# Remodelling a nanobody against a CheY-like chemotaxis protein

The target, a CheY-like chemotaxis protein from the Rhizobium/Agrobacterium group: MQQNTHEKPIVVLIVEDDALIRMDVADYISRPDITTLEAANADEALQILSERSDVDVIFTDVNMPGSMDGLQLAERVRELQSEIGIIIASGMVRVARSTLPSNAVFYEKPYDLEEVSASIRKLAHAA

The starting binder, a 113-residue nanobody: DVQLVESGGGLVQPGGSLRLSCAASESIIGKGAMAWYRQGPGEQRELVAVITLFDKIRYADSVKGRFTISRDNAKNMVYLLMSNLRPEDTAVYYCNRSEYGPWGQGTQVTVSS

Folding the sequences together gives this model.
């Protein structure tokens, strides 16, 4: 079991194309023990992940412009780094399918940010 | 859909002050982040100030210390108090809930001697 009880904060990458929504989520999630990073699309998110090894959790919206949507991004992240926790948020109700990344946590909008924060901590501590 | 209407612009001398207002047609100001943007002649629209759902405030570096964003949820209003205005602050100012629009007519601020 990995426990990160040292002073190092949990690092969450928030992927959301709407800048105001992205700032709201980042502001709400940010805590003394949670540091947020922001990306406007999947390409920016992948660039950040290529430059940093300390991202613990990715929180992504499904509907995003660019080369891939949030589900495709989540699948790509799982392939590249199996340790990163994945939270997916969607405004659409979809039937769950085997093509979703395993161990991803899924939230239908509107979601409860307290529940999202709890999921972040749980995923960052997962063994 | 909610309509957002900007007002309070005008002609002002350098060093002057203006207070911009943003009125919403429905009770939405306290339900998410609100922002002010501006667009100068021939320029792209740029973010000026944000107030988040939990009242955390962010400003563009160019306006820090001179501009103050605030809101009044009971009156469904967002404000931008602009002080120590400079010619480079000349622009049409817009408020919005999303950088993707829809955009209102905005309010013109002109800083000129």
């Amino acid at each position: 079991m990995q426990q990160n009880t040292h002073e190092k904060p949990i690092v969450v990458l928030i992927v959301e194309d709407d800048a105001l929504i992205r700032m709201d989520v980042a502001d709400y999630i940010s805590r003394p023990d949670i540091t947020t990073l922001e990306a406007a699309n999947a390409d920016e998110a992948l660039q950040i992940l290529s430059e940093r090894s300390d991202v613990d959790v990715i929180f992504t919206d499904v509907n995003m412009p660019g080369s891939m949507d949030g589900l495709q991004l989540a699948e790509r992240v799982r392939e590249l780094q199996s340790e990163i926790g994945i939270i997916i948020a969607s405004g659409m109700v979809r039937v769950a399918r085997s093509t979703l990344p395993s161990n991803a946590v899924f939230y239908e909008k509107p979601y409860d940010l307290e529940e999202v924060s709890a999921s972040i901590r749980k995923l960052a501590h997962a063994a | 859909d909610v309509q957002l209407v900007e007002s309070g612009g005008g002609l002002v001398q350098p060093g002057g002050s203006l207070r911009l207002s943003c009125a919403a047609s429905e009770s939405i100001i306290g339900k998410g982040a609100m922002a002010w943007y501006r667009q100068g002649p021939g320029e792209q629209r740029e973010l000026v100030a944000v107030i988040t759902l939990f009242d955390k405030i962010r400003y563009a570096d160019s306006v820090k210390g001179r501009f103050t964003i605030s809101r009044d949820n009971a009156k469904n209003m967002v404000y931008l108090l602009m002080s120590n205005l400079r010619p480079e602050d000349t622009a049409v100012y817009y408020c919005n809930r999303s950088e993707y629009g829809p955009w209102g007519q905005g309010t013109q601020v002109t800083v000129s001697s």

Residues are numbered sequentially along each chain, without an antibody scheme. The site centred on a target helix offering hydrophobic L20, M23 and Y28 alongside acidic D24 and D27, preceded by a loop carrying D17 and D18. Binder A33, A35 and V50 gathered around target L20, CDR2 lay along the helix, and CDR3 met the acidic loop.

All structures and outcomes here are model predictions, untested by experiment.

## 1. Positions 35 and 99

The variant with A to V at position 35 and E to S at position 99 came out behind the starting design in predicted affinity. Binder A35 had packed against target L20, while E99 only grazed target D17, D18 and A19. No reliable pose emerged. Valine may have crowded L20, though either substitution could be responsible.

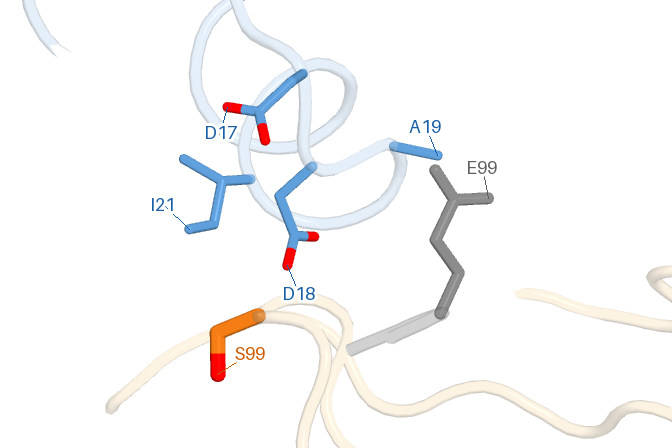
E to S at position 99 near target D17, D18, A19 and I21, with the variant laid onto the earlier pose (old side chain gray, new orange, target blue). The close-ups each come from a single predicted structure, whose polar contacts are dashed; the text counts only contacts that most of the models share.

## 2. Positions 54 and 98

With F to L at position 54 and S to G at position 98, the binder was predicted to bind more tightly and became the current lead. Leucine preserved the packing on target Y28, while glycine gave up a hydrogen bond to target D18. Binder L53 now reached Y28 too, and E99 packed on target I21 and formed a salt bridge with target K109, though Y100 stopped packing on D18. Glycine may have let CDR3 resettle.

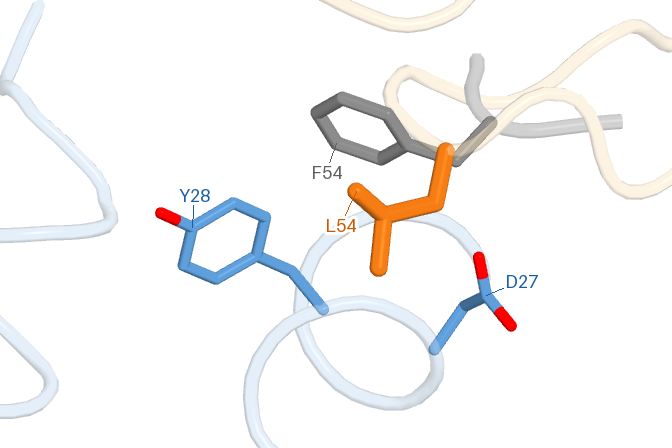
F to L at position 54, with target D27 and Y28.

## 3. Positions 53 and 97

L to N at position 53 with R to S at position 97 was modelled as probably far looser than the current lead. Binder L53 had packed on target Y28 and made a backbone hydrogen bond to target D24; R97 merely brushed target L20. The variant found no convincing pose. Asparagine plausibly made a poorer partner for the aromatic ring.

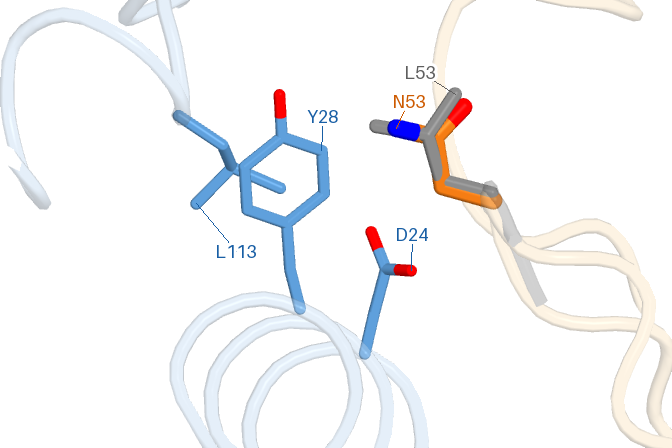
L to N at position 53, with target D24, Y28 and L113.

## 4. Positions 53 and 97

Compared with the current lead, the binder carrying L to E at position 53 and R to T at position 97 showed a predicted loss of affinity. Again the pose was unresolved. Glutamate near target D24 could be repelled, but both variants at position 53 had also removed binder R97, which may have supported CDR3 or complemented the acidic site.

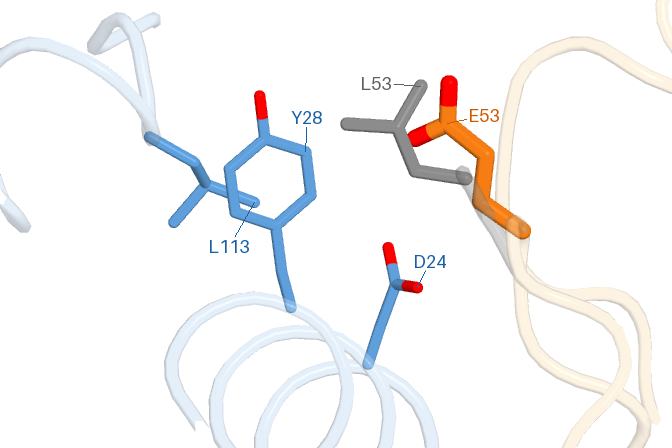
L to E at position 53, with target D24, Y28 and L113.

## 5. Positions 35 and 100

The computed affinity with A to G at position 35 and Y to K at position 100 came out far ahead, making this variant the current lead. Binder Y100 had packed on target I21 and K109; lysine instead formed a salt bridge with target D61, despite lying near the positive K109. Glycine hardly touched target L20, but binder framework residue L47 now packed on target A19 and L20. Binder E99 traded its I21 and K109 contacts for packing on target D18. Charge pairing and extra room for L20 may both have helped.

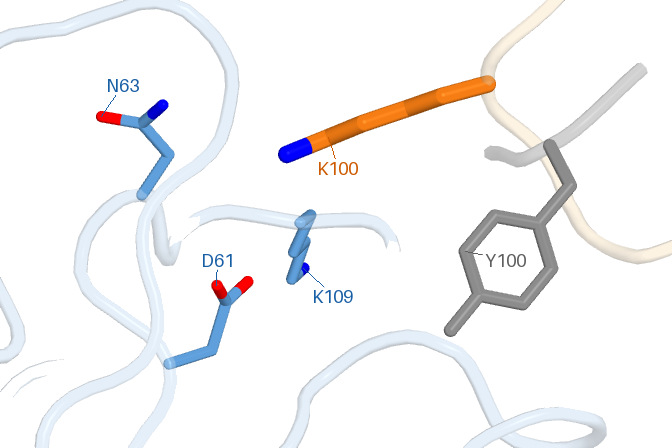
Y to K at position 100 near target D61, N63 and K109, with the old binder laid onto the new pose.

## 6. Positions 35 and 98

With G to Y at position 35 and G to H at position 98, predicted binding was far looser. Both glycines had lain at the edge of target L20. The binder adopted a different pose, with tyrosine skimming target I21 and histidine packing on target P110, suggesting that the former arrangement had no room for these rings.

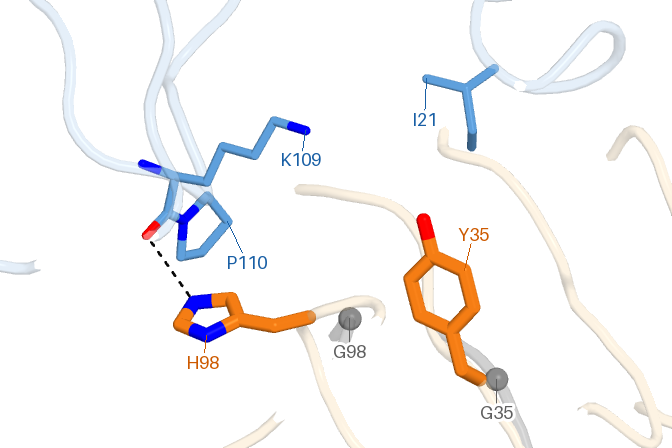
G to Y at position 35 and G to H at position 98 near target I21, K109 and P110, with the old binder laid onto the new pose.

## 7. Positions 53 and 98

L to M at position 53 with G to N at position 98 was probably indistinguishable from the current lead in the model, and was not retained. Methionine kept leucine's contacts with target D24 and Y28, and asparagine, like glycine, scarcely met target D18 and L20. Binder K100 lost its bridge to target D61, perhaps offset by new packing of binder Y37 on L20 and T52 on target M23.

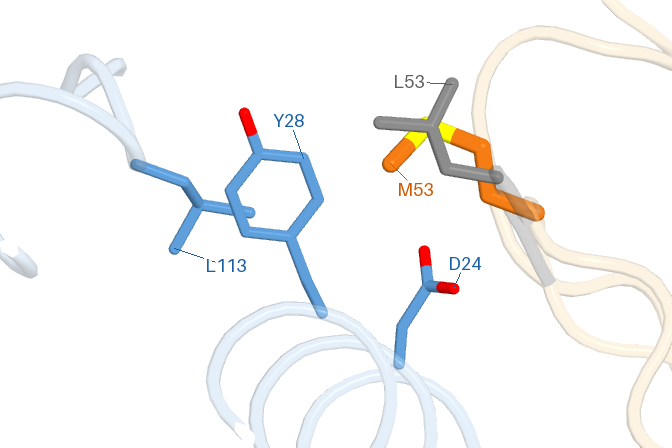
L to M at position 53, with target D24, Y28 and L113.

## 8. Positions 34 and 52

The binder carrying M to Q at position 34 and T to S at position 52 showed a large predicted loss of affinity. Serine kept threonine's hydrogen bond to target D27 but lost its packing on target D24 and D27, even as binder K100 gained a bridge to target D17. The missing methyl may have mattered. Position 34 barely reached the target with either residue, but it usually faces the nanobody core, where glutamine could be disruptive.

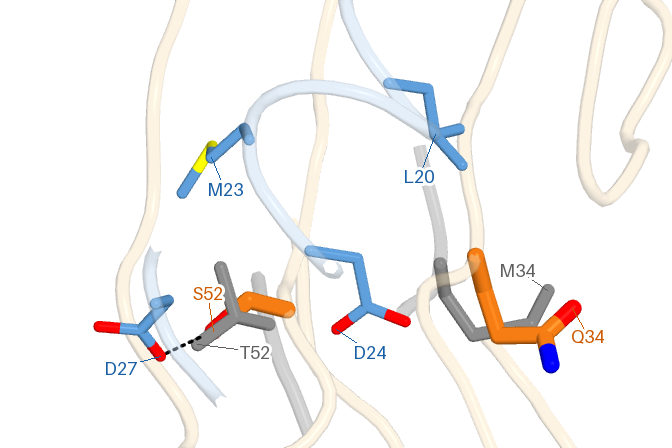
M to Q at position 34 and T to S at position 52, with target L20, M23, D24 and D27.

## 9. Positions 32 and 52

Predicted affinity with G to K at position 32 and T to I at position 52 fell far behind the current lead. No dependable pose remained. Isoleucine lacks the hydroxyl that bonded to target D27, and lysine added bulk where binder G32 had just skirted target D24; either could explain the loss.

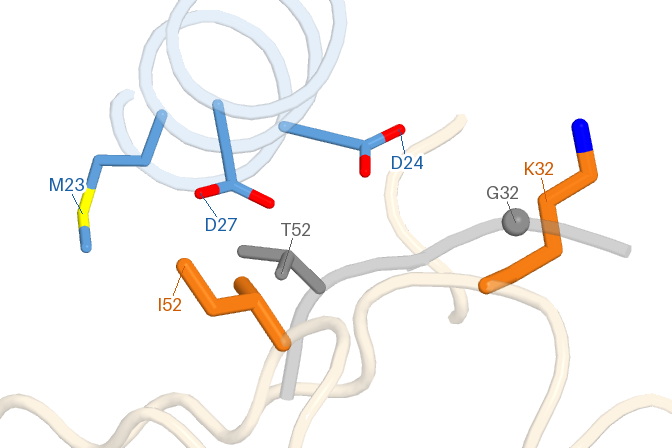
G to K at position 32 and T to I at position 52, with target M23, D24 and D27.

## 10. Positions 35 and 98

With G to A at position 35 and G to S at position 98, the binder was expected to bind more loosely. These reversions restored packing on target L20 and the hydrogen bond to target D18. However, binder L47 left target A19 and L20, K100 switched from target D61 to D17, and E99 sat close to the like-charged D18. The recovered contacts apparently cost a better overall fit.

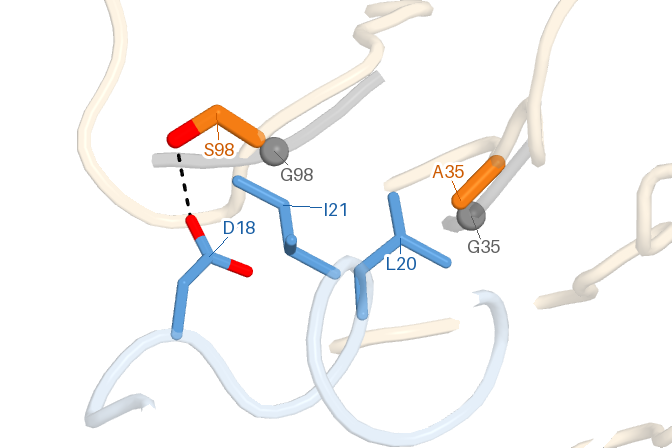
G to A at position 35 and G to S at position 98, with target D18, L20 and I21.

## 11. Positions 54 and 99

L to H at position 54 with E to H at position 99 was computed as probably looser than the current lead. Binder H54 hydrogen-bonded to target D27 but gave up leucine's packing on target Y28, while H99 lost glutamate's packing and backbone bond with target D18. The binder's L53 bond to target D24 and K100 bridge to target D61 also disappeared. The new polar contacts seemingly could not compensate.

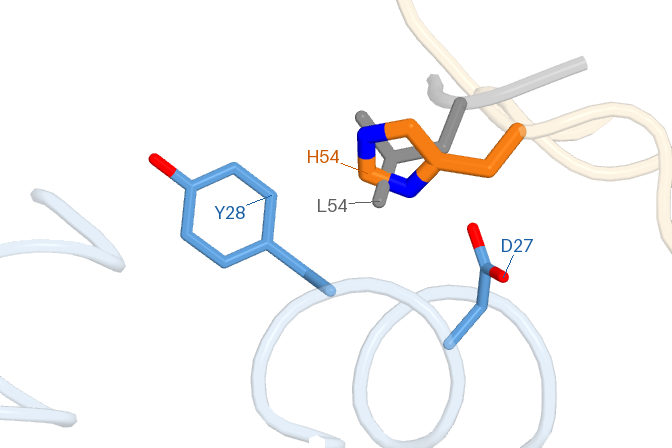
L to H at position 54, with target D27 and Y28.

## 12. Positions 56 and 96

The binder carrying K to R at position 56 and N to Q at position 96 showed essentially no change in predicted affinity, so the current lead stood. Arginine kept lysine's packing on target D27 and added a salt bridge; position 96 stayed marginal to target L20. Losses elsewhere, including binder T52 packing on target D24 and the E99 backbone bond to target D18, may have cancelled any benefit.

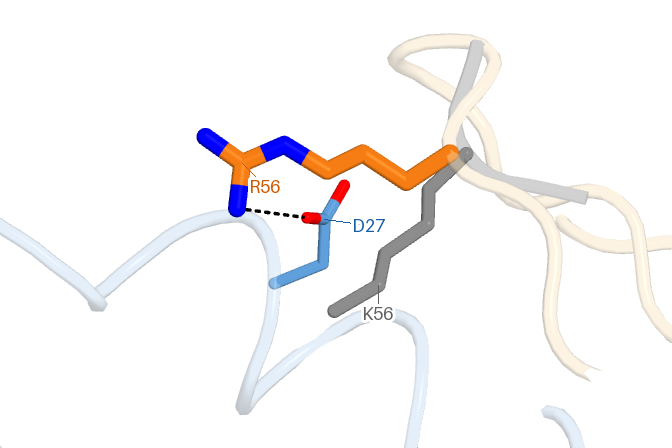
K to R at position 56, with target D27.

## 13. Positions 33 and 53

With A to V at position 33 and L to Y at position 53, modelled affinity came out behind the current lead. Tyrosine preserved leucine's contacts, and binder K100 gained a bridge to target D17. Valine still packed on target L20 and D24 but lost alanine's backbone hydrogen bond to D24, perhaps because its branched side chain held CDR1 away.

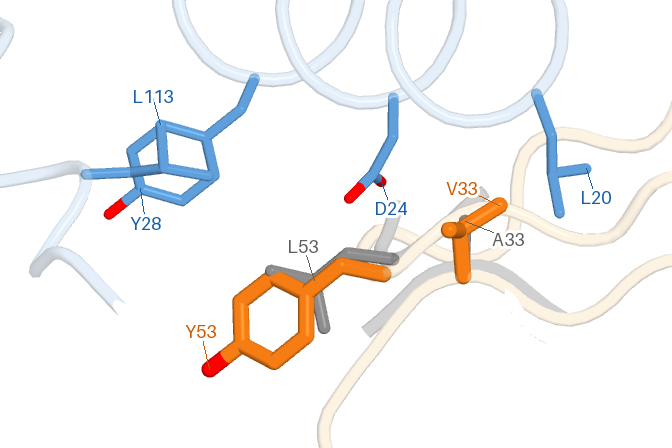
A to V at position 33 and L to Y at position 53, with target L20, D24, Y28 and L113.

## 14. Positions 52 and 99

With T to R at position 52 and E to H at position 99, the binder was predicted to bind far more loosely, and had no trustworthy pose. Arginine might seem suited to target D24 and D27, but it was probably too long for threonine's close fit against them. Histidine also replaced the binder glutamate that had engaged target D18.

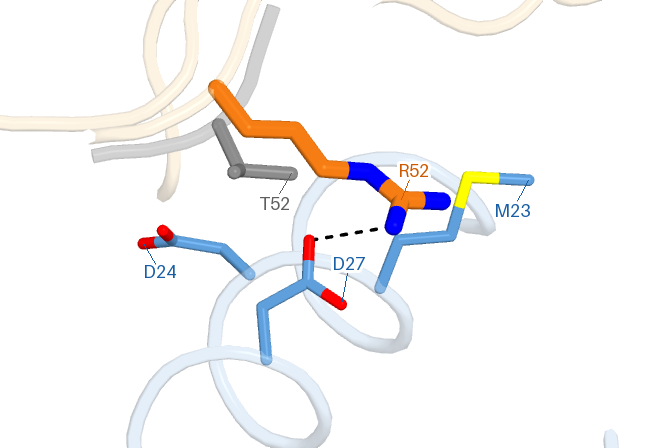
T to R at position 52, with target M23, D24 and D27.

## 15. Positions 35 and 97

G to V at position 35 with R to G at position 97 was modelled as probably far looser than the current lead. Both original residues had only brushed target L20, yet the pose could no longer be assigned. Valine may have obstructed L20, while removing arginine may have unsettled CDR3.

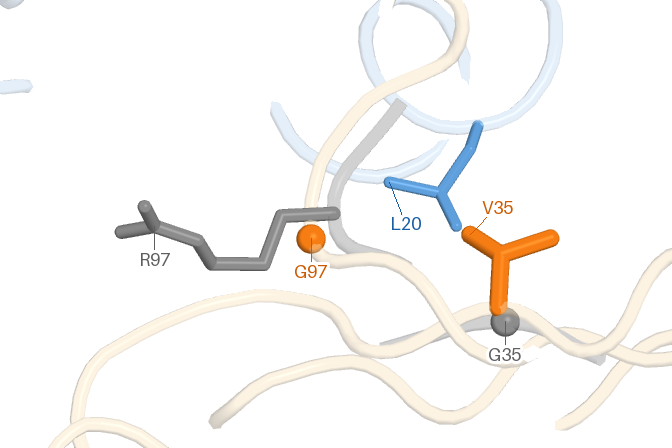
G to V at position 35 and R to G at position 97 near target L20, with the variant laid onto the earlier pose.

## 16. Positions 35 and 98

The binder carrying G to L at position 35 and G to A at position 98 showed a large computed loss of affinity. No clear pose survived replacing these glycines beside target L20. Since position 98 had accommodated asparagine, crowding by leucine at position 35 seemed the likelier cause.

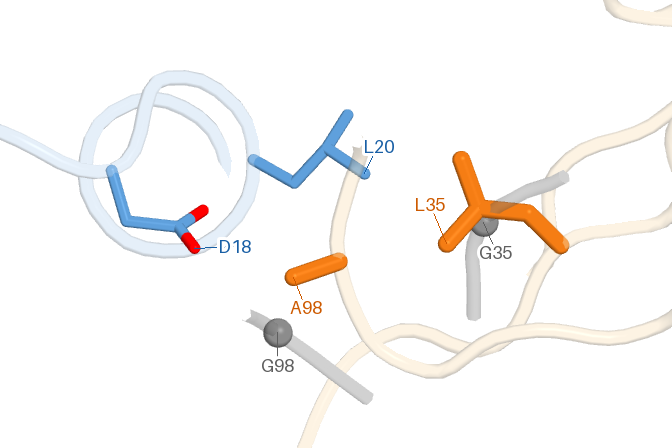
G to L at position 35 and G to A at position 98, with target D18 and L20.

## 17. Positions 50 and 52

Predicted affinity with V to M at position 50 and T to Y at position 52 came out far behind, without a credible pose. Binder V50 had packed on target L20 and M23, next to T52 on target D24 and D27. Enlarging both probably overfilled the space against the helix.

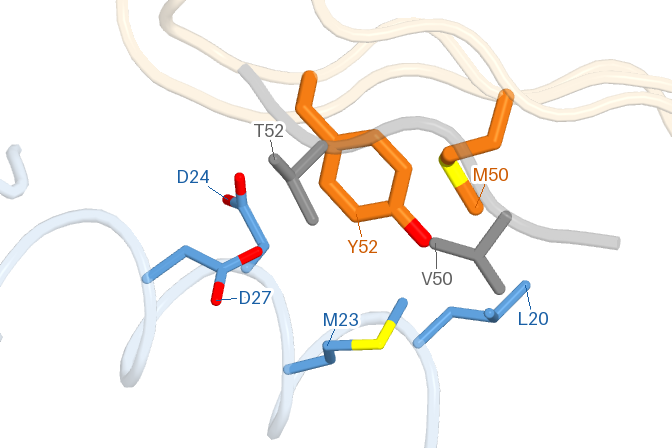
V to M at position 50 and T to Y at position 52, with target L20, M23, D24 and D27.

## 18. Positions 57 and 58

With I to L at position 57 and R to I at position 58, the binder was predicted to bind more tightly and became the current lead. Position 57 made no persistent target contact with either residue. Isoleucine at 58 packed on target M23 as arginine had, plausibly as a better hydrophobic match. Binder K100 added a bridge to target D17, while V50 left M23 and L54 left target D27. These contacts only partly explained the gain.

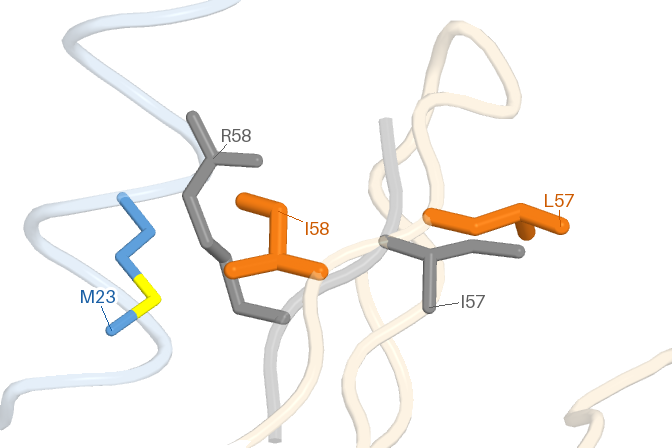
I to L at position 57 and R to I at position 58, with target M23.

## The resulting design

Variant 18 was the best overall: DVQLVESGGGLVQPGGSLRLSCAASESIIGKGAMGWYRQGPGEQRELVAVITLLDKLIYADSVKGRFTISRDNAKNMVYLLMSNLRPEDTAVYYCNRGEKGPWGQGTQVTVSS

It carried binder G35, L54, L57, I58, G98 and K100 from variants 2, 5 and 18. Its predicted affinity was far better than the starting design's, with moderate confidence in the modelled interface.

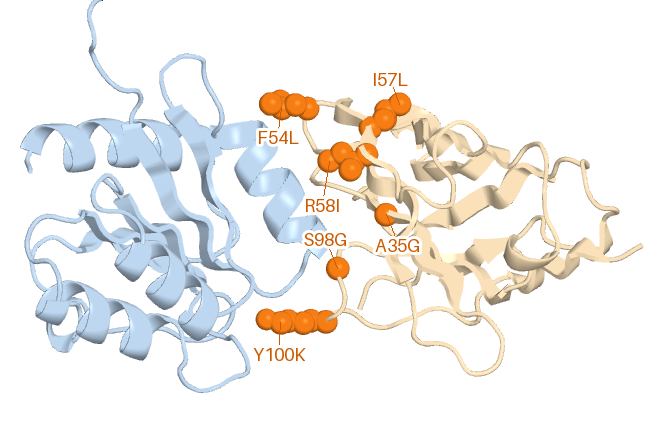
The whole final complex, with the target pale blue, the binder pale orange and side chains differing from the start as orange spheres.

## What this target wants

Substitutions always came in pairs, so preferences at single positions remain inferences. The predictions favor hydrophobic cover for the helix: binder A33, L47 and V50 around target L20, I58 on target M23, and L53 and L54 on target Y28, with methionine tolerated at 53. They also favor room near L20, with glycine at binder position 35 and, less strictly, at 98.

Against the acidic residues, the models favor binder T52, whose compact side chain both packs on and hydrogen-bonds to target D27, with lysine or arginine nearby at 56. The backbones of binder A33 and L53 should stay within bonding reach of target D24, and that of E99 near target D18. Binder K100 supplies a positive charge for target D17 and D61 and bonds to the backbone of target N63.

The predictions argue against bulk at binder position 35, replacing T52, and polar residues in place of the leucines facing target Y28. Binder R97 also seems worth keeping despite its scant contact, since every variant without it lost a definite pose.